The target is a DUF2344 domain-containing protein from Chloroflexota bacteria. The site considered here spans helices, strands and loops, and mixes hydrophobic patches with many charged side chains.

Target sequence, which may be one domain of the protein: MDDNLPIKQRLYIRFGKFDALIYTSNLDVAKTWERVLRRANLPILYSQGFNTRPRIILASALPLGISSECEILDVSMREPIELAGVAERIQATSPAGLRIYDITEVPVRSGTLPTRVRSSEYRIHFEDGIDQPDLQARIDKLIGSDTMFKTKEVKGKPINVNVRPLVYDLHIDENGDLIAHLTVGDRGNVRPDEILTEMGLAEPVVSIHRFRLHIDPNPT

The binder is a 91-residue miniprotein with three helices and a short strand near its C-terminus.

Starting sequence: MHPDIKELLEFYQEEFEDAKAMDFTDEEKGLMLMYVAFNLEQDFELFIYTLKKAGEDVDEKESRKAFRKLYDDIAVEALELLKEYGWYLEN

Folding the sequences together gives this model.
């Protein structure tokens, strides 16, 4: 990063991702945001060096096929703008499924947003229904276990992490949907599809919606 | 290599370099790199799947080799930064 701070303003844009848009890649989402912001005539800051890229950062990657009402985009501006009416301008240039809720200014020296996300909450709806006592028994089994292992391969070697401590809470809400509160810690992330797999529920058709992010205060 | 996959890998190479250049703690940087690696993997599998469904020639063997190299570079860097914070390869 440049030793000088070329950033003149930092904004958090709170938004939702719905409908067909939930099937777009993180790369496509990044391209979409650049296009949206440029069409709204915002003076976004671009990186310096060999590859010029917009300085925009999502608070948390949203897994493919998951809708959300609680996303945050961290945007750096090369010149300050007045915020009145800007959310409406951005909405007007946005594709279907991108819903703009608000924009707030944050200190230019704010920490990186992804590193401040502590946990997220998801609603998992079983499209064909699910036996409620059976779902509760599967929740109890996972919660009662000391372990839940997530395995990745790095340079031909397994990396195993016990992510059970990252599963803060699982419960059934008043509508019969599975609510998952998943934390981030020293041992990485856990996604809601990984919860379903651990519970032996990888086969049912589900709709997954992220409705809350828990973010630590800016440590300025 | 299919142009879309090349563009994808270039995008994540840049995300990797940006995250490494940030003036943050080793833990913050390592966590960010783990997120980049997870996103790379998800997008790569989506691109392979959708391009094959569209009848495109993806040169899958070459593409997966390039993906694996980038993923491993990111993950190794992340694990080095996180080792003092309890992240490690399991015995």
């Amino acid at each position: 990063m440049d030793d000088n701070l070329p950033i003149k303003q930092r904004l958090y844009i709170r938004f939702g991702k719905f409908d067909a848009l939930i099937y777009t890649s993180n790369l496509d989402v990044a391209k979409t945001w650049e296009r949206v912001l440029r069409r709204a005539n915002l003076p976004i800051l671009y990186s310096q060096g060999f590859n010029t890229r917009p300085r925009i950062i999502l608070a948390s990657a949203l897994p493919l096929g998951i809708s959300s009402e609680c996303e945050i985009l961290d945007v750096s501006m090369r010149e300050p703008i007045e915020l009145a009416g800007v959310a409406e301008r951005i909405q007007a240039t946005s594709p279907a499924g991108l819903r703009i809720y608000d924009i707030t200014e944050v200190p230019v020296r704010s920490g990186t947003l992804p590193t401040r996300v502590r946990s997220s909450e998801y609603r998992i709806h079983f499209e064909d229904g699910i036996d409620q006592p059976d779902l509760q028994a599967r929740i109890d089994k996972l919660i009662g276990s000391d372990t839940m292992f997530k395995t990745k391969e790095v340079k031909g070697k397994p990396i195993n992490v016990n992510v059970r401590p990252l599963v803060y809470d699982l419960h059934i809400d008043e509508n019969g949907d599975l609510i998952a509160h998943l934390t981030v810690g020293d041992r990485g992330n856990v996604r809601p599809d990984e919860i379903l797999t651990e519970m032996g529920l990888a086969e049912p058709v589900v709709s997954i919606h992220r409705f809350r992010l828990h973010i630590d205060p800016n440590p300025t | 290599m299919h142009p879309d996959i090349k563009e994808l890998l270039e995008f994540y190479q840049e995300e990797f370099e940006d995250a490494k250049a940030m003036d943050f703690t080793d833990e913050e940087k390592g966590l960010m790199l783990m997120y980049v690696a997870f996103n790379l993997e998800q997008d790569f599998e989506l691109f392979i799947y959708t391009l094959k469904k569209a009848g495109e020639d993806v040169d899958e063997k070459e593409s997966r080799k390039a993906f694996r190299k980038l993923y491993d570079d990111i993950a190794v860097e992340a694990l080095e930064l996180l080792k003092e914070y309890g992240w490690y390869l399991e015995n």

All structures and outcomes below are predictions, and none rests on a binding measurement. Each design is built on the best one so far, called the reference, and compared with it.

## Design 1: E28R

E28R, in helix 2, leaves the prediction about where it was. The glutamate rests against target T115. Arginine keeps that contact, hydrogen-bonds to the T115 backbone and forms a salt bridge with target D186, but also approaches target R118 and R187. Repulsion may cancel the attraction, and the starting design remains the reference.

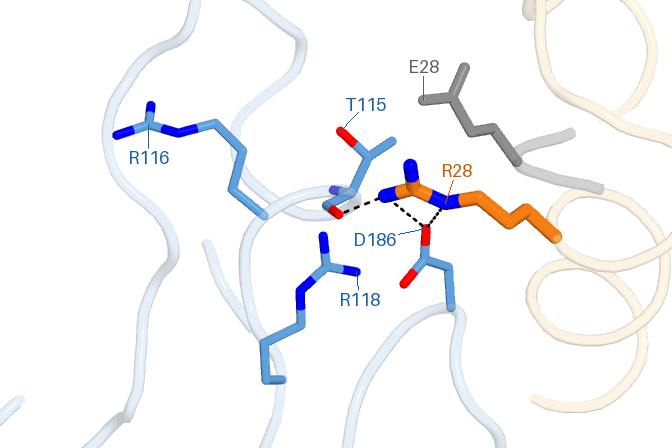
E28R beside target T115, R118 and D186, with the old side chain gray, the new one orange and target residues blue. Only one of the repeated predictions is pictured each time, with dashes for its possible hydrogen bonds; the text goes by what most predictions agree on, which may be fewer bonds.

## Design 2: D4R

D4R, in helix 1, comes out ahead in the prediction. The aspartate has no stable partner, whereas arginine forms a salt bridge with target D28. That pairing apparently outweighs the nearby positive charge of target K31. The change is carried forward.

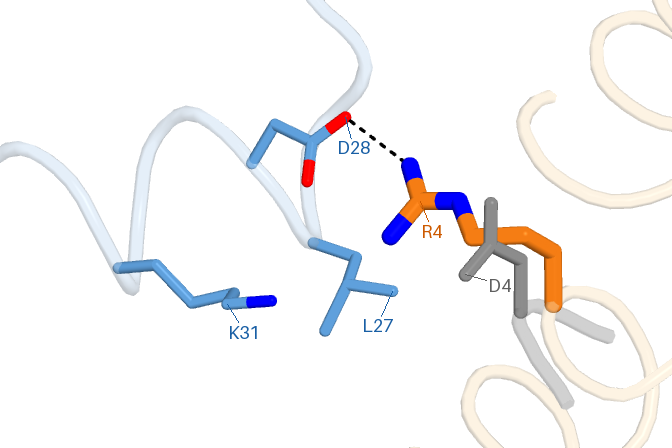
D4R with target L27, D28 and K31.

## Design 3: F24I+Q42H+D43Q

This combination of one loop change and two in helix 2 is strongly disfavored by the calculation. In the reference, binder F24 lies against target T112, and binder Q42 only grazes the target. Binder D43 sits on target S25 and N26 and hydrogen-bonds to the backbone of N26 and L27. The variant cannot be placed reliably on the target, and this design alone cannot apportion the blame. It is dropped.

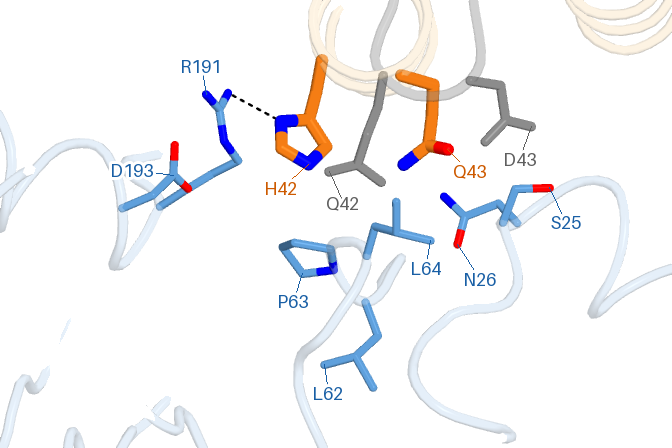
Q42H and D43Q with target S25, N26, P63, L64 and R191.

## Design 4: R4K

With R4K, the binder is less likely to bind, by the model. Lysine keeps the charge at this helix 1 position but loses the salt bridge to target D28 and finds no lasting substitute. Arginine's longer reach and broad guanidinium group probably matter, so it stays.

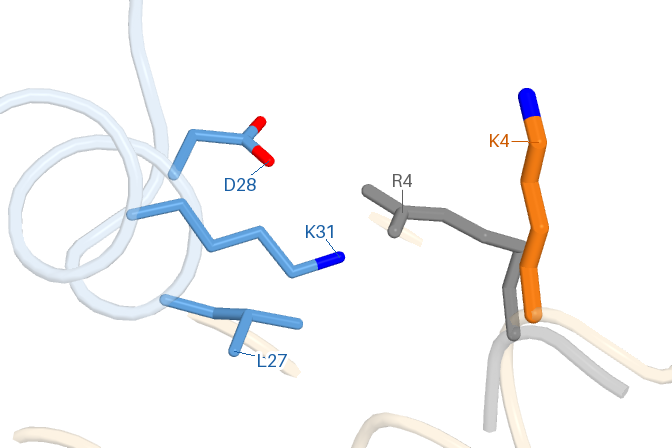
R4K with target L27, D28 and K31.

## Design 5: M32V

M32V, in helix 2, is computed to be unfavorable. Methionine touches target P114, while valine makes no consistent contact, and binder L89 also loses touch with target V154. Valine may be too short, and its branched shape generally suits helices less well. Methionine is retained.

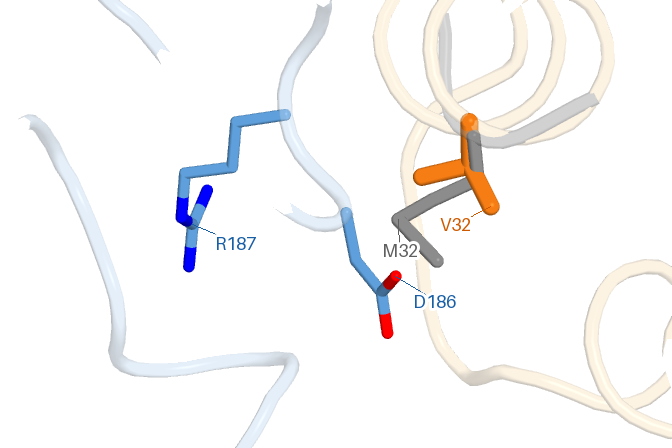
M32V near target D186 and R187, with the old binder superimposed on the new pose.

## Design 6: D43Y

D43Y comes out far behind in the prediction and is discarded. No reliable binding arrangement emerges without this helix 2 aspartate. Its small carboxylate is well suited to hydrogen bonding with the backbone of target N26 and L27, where a bulky ring probably cannot fit. Design 3 also replaced it, with a similar result.

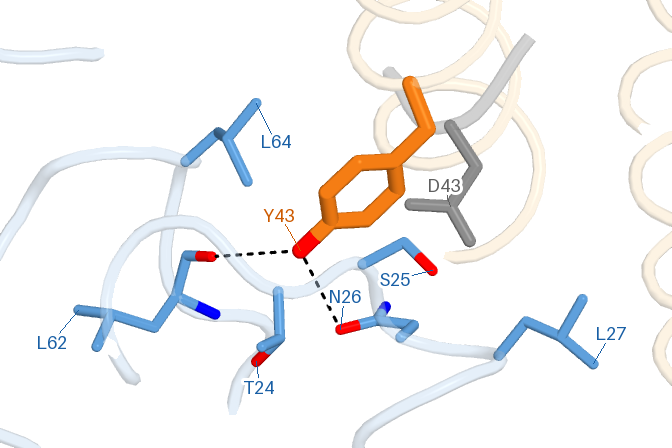
D43Y with target S25, N26, L27 and L64.

## Design 7: Q42Y

The calculation disfavors Q42Y, in helix 2. Glutamine only brushes target N26, P63, L64 and R191, whereas tyrosine presses against target A61 and R191 and hydrogen-bonds to N189. These firmer contacts do not explain the setback. Glutamine stays.

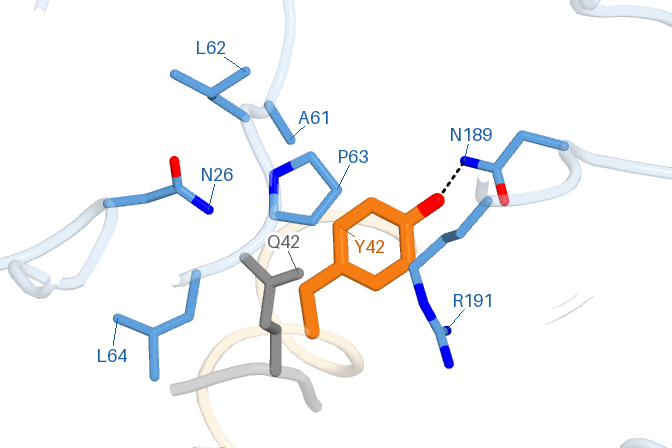
Q42Y with target A61, L64, N189 and R191.

## Design 8: E14P

E14P, in helix 1, is computed to be about neutral. Proline still lies against target N51 and R53, but gives up the glutamate's hydrogen bond to the former and salt bridge to the latter. Those bonds seem dispensable, although the change brings no gain and is not kept.

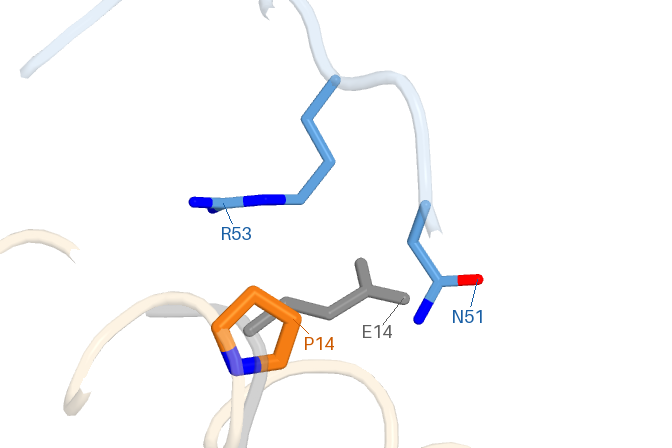
E14P with target N51 and R53.

## Design 9: F11V

By the model, F11V makes binding much less likely. The phenylalanine in helix 1 spans target L27, A30 and R53. Valine retains only the packing against L27, while its backbone hydrogen-bonds to target R53 and the binder shifts position. The large ring probably seats the helix in a way that valine cannot, and it remains in the reference.

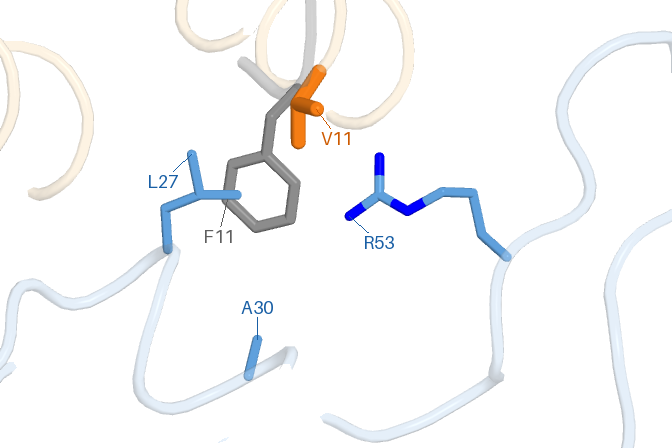
F11V with target L27, A30 and R53.

## Design 10: F38D

F38D, in helix 2, is favored by the calculation. Phenylalanine leans on target R191, whereas aspartate forms salt bridges with target K150 and K152. A negative charge plausibly suits this basic patch better than a ring does, though contacts elsewhere also rearrange. This design becomes the reference.

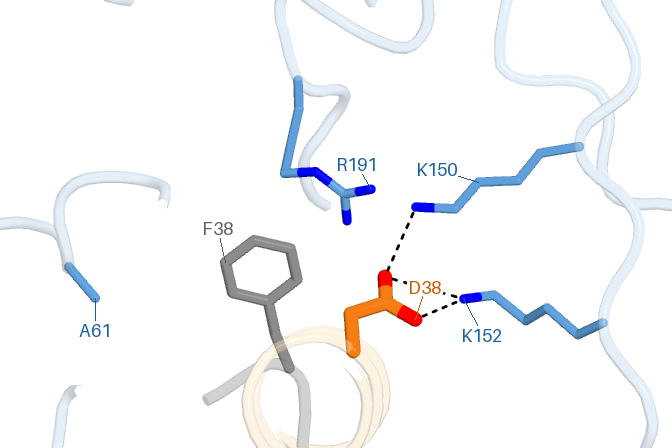
F38D with target K150, K152 and R191.

## Design 11: F47Y

F47Y comes out level with the reference in the prediction. This helix 2 ring still touches target S25, but trades contact with target L27 for hydrogen bonds to S25 and D28. The polar gain may just offset the lost packing, and the change is not adopted.

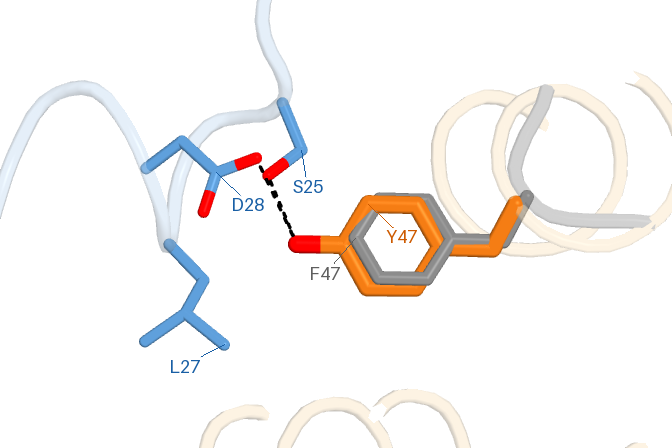
F47Y with target S25, L27 and D28.

## Design 12: L89T

L89T, in the binder's strand, is computed to be favorable and is kept. Threonine loses leucine's contact with target F149 but preserves the backbone hydrogen bond to target N160, and binder N91 gains one to the backbone of target P158. Threonine's preference for strands may help extend this pairing, apparently outweighing some lost contact between helix 1 and target R53.

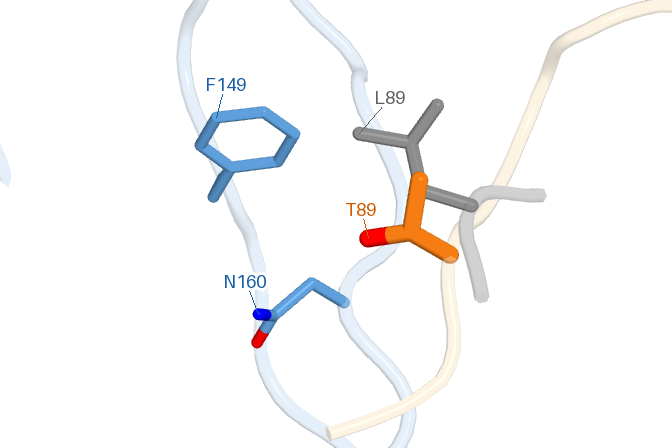
L89T with target F149 and N160.

## Design 13: E90K

The calculation is largely indifferent to E90K, also in the strand. Both side chains lie against target I159, suggesting that the sign of the charge matters little here. The reference is unchanged.

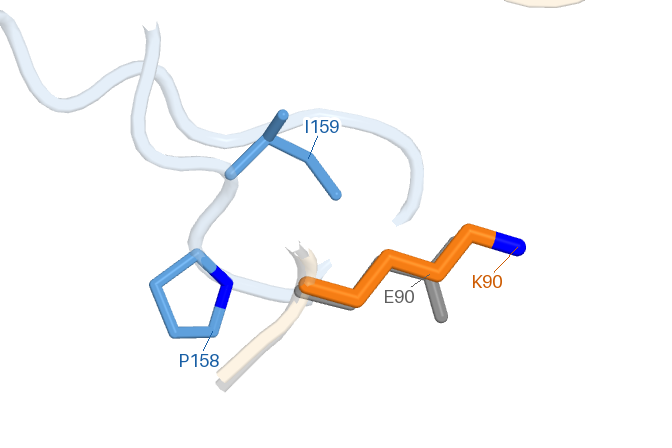
E90K with target P158 and I159.

## Design 14: Y35G

With Y35G, in helix 2, the binder is about as likely to bind, by the model. Tyrosine hydrogen-bonds to the backbone of target A61 and covers target G185 and N189, all of which glycine gives up. The contacts do not account for this tolerance. Tyrosine stays.

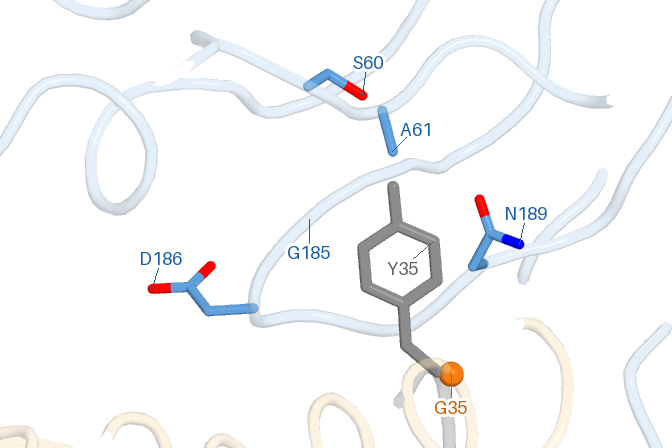
Y35G with target A61, G185 and N189.

## Design 15: A21T

A21T, at the end of helix 1, makes no clear difference to the prediction. Neither residue holds a contact with the target, and alanine is retained.

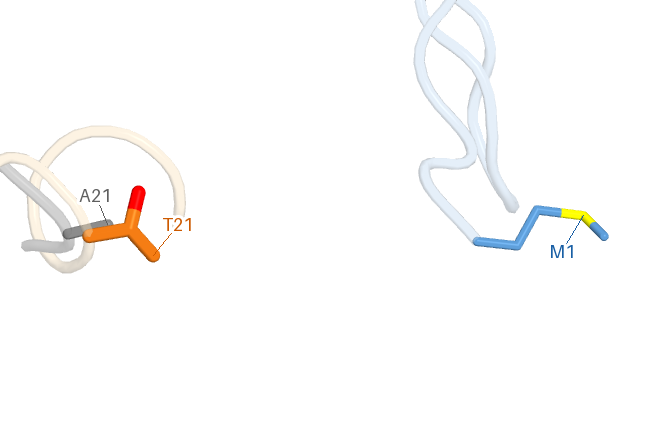
A21T with target M1.

## Design 16: E14T+L31N+M34Q

Together, these changes are computed to be roughly neutral. In helix 1, threonine touches target R53 without the former salt bridge. In helix 2, asparagine keeps leucine's contacts with target R187 and G188 and adds a hydrogen bond to the D186 backbone, while glutamine loosens methionine's contact with target K152. Gains and losses may cancel, or each may be small. None is carried forward.

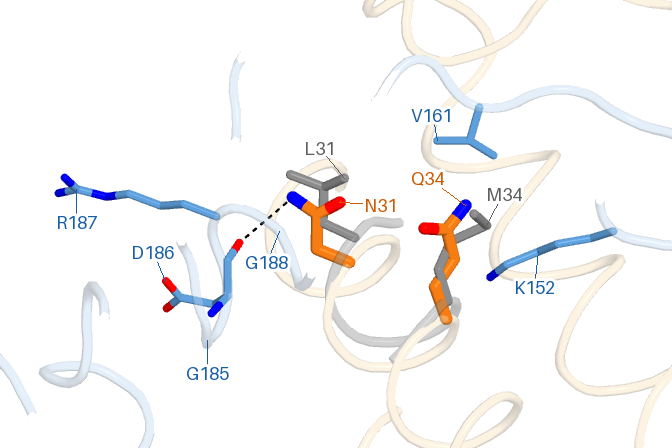
L31N and M34Q with target K152, V161, D186, R187 and G188.

## Design 17: F24I+E28R+A75M

This combination comes out ahead in the prediction. In the loop, isoleucine only skims target T115, where phenylalanine rested. Binder R28 exchanges the glutamate's salt bridge with target R187 for one with D186 and bonds to the T115 backbone, despite nearby target arginines. In helix 3, methionine reaches target K152 as well as V154, which alanine already touched.

E28R alone was neutral in an earlier reference, and neither other change is tested singly, so the credit belongs to the set. All three are kept.

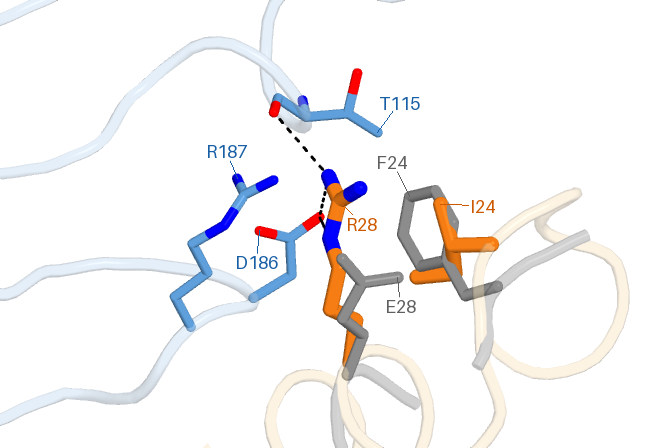
F24I and E28R with target T115, D186 and R187.

## Design 18: E14K

E14K is neither favored nor disfavored by the calculation. Lysine loses the hydrogen bond to target N51 and puts a positive charge against target R53 in place of a salt bridge. As with proline, this suggests that the helix 1 glutamate contributes little. The reference stands.

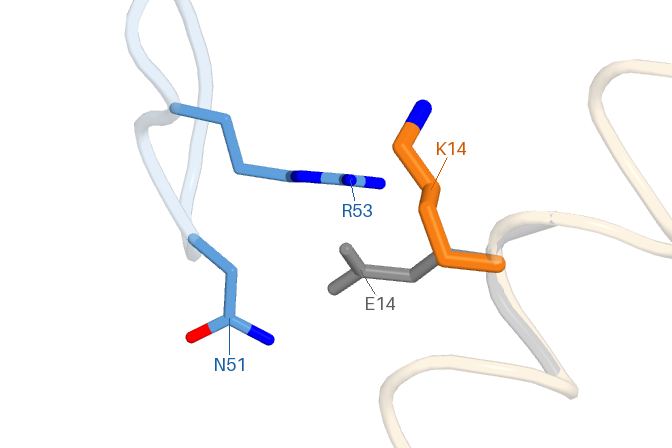
E14K with target N51 and R53.

## The best design and what the predictions favor

Design 17 is the best overall. It carries D4R+F24I+E28R+F38D+A75M+L89T and comes out far ahead of the start in the prediction, with a confidently modelled interface.

Final sequence: MHPRIKELLEFYQEEFEDAKAMDITDERKGLMLMYVADNLEQDFELFIYTLKKAGEDVDEKESRKAFRKLYDDIMVEALELLKEYGWYTEN

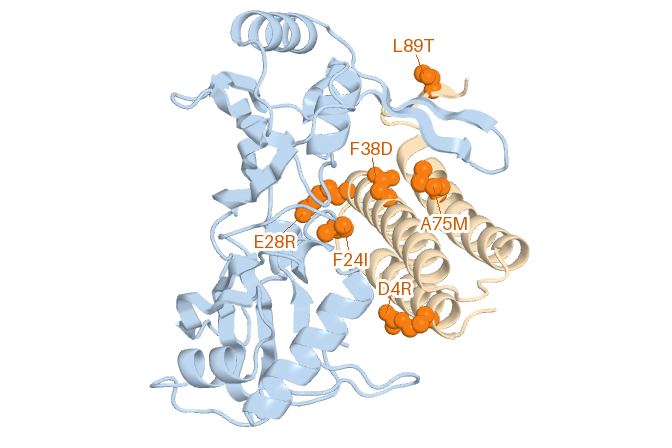
The final complex, with the target pale blue, the binder pale orange and side chains that differ from the start as orange spheres.

The predictions favor a binder anchored around target S25, N26 and L27, with a large aromatic ring at binder position 11 and an aspartate at 43 to hydrogen-bond to the target backbone. They also reward well-placed charges: arginine at binder position 4 facing target D28, and aspartate at 38 facing target K150 and K152. Threonine at binder position 89 suits the backbone pairing with the target strand, while binder I24, R28 and M75 are supported only as a group.

Binder positions 14, 21, 35, 47 and 90 tolerate the substitutions tried, even where contacts are lost. The changes to avoid, by the model, are above all valine at 11 and tyrosine at 43, followed by lysine at 4, valine in place of the longer methionine at 32, and tyrosine in place of glutamine at 42.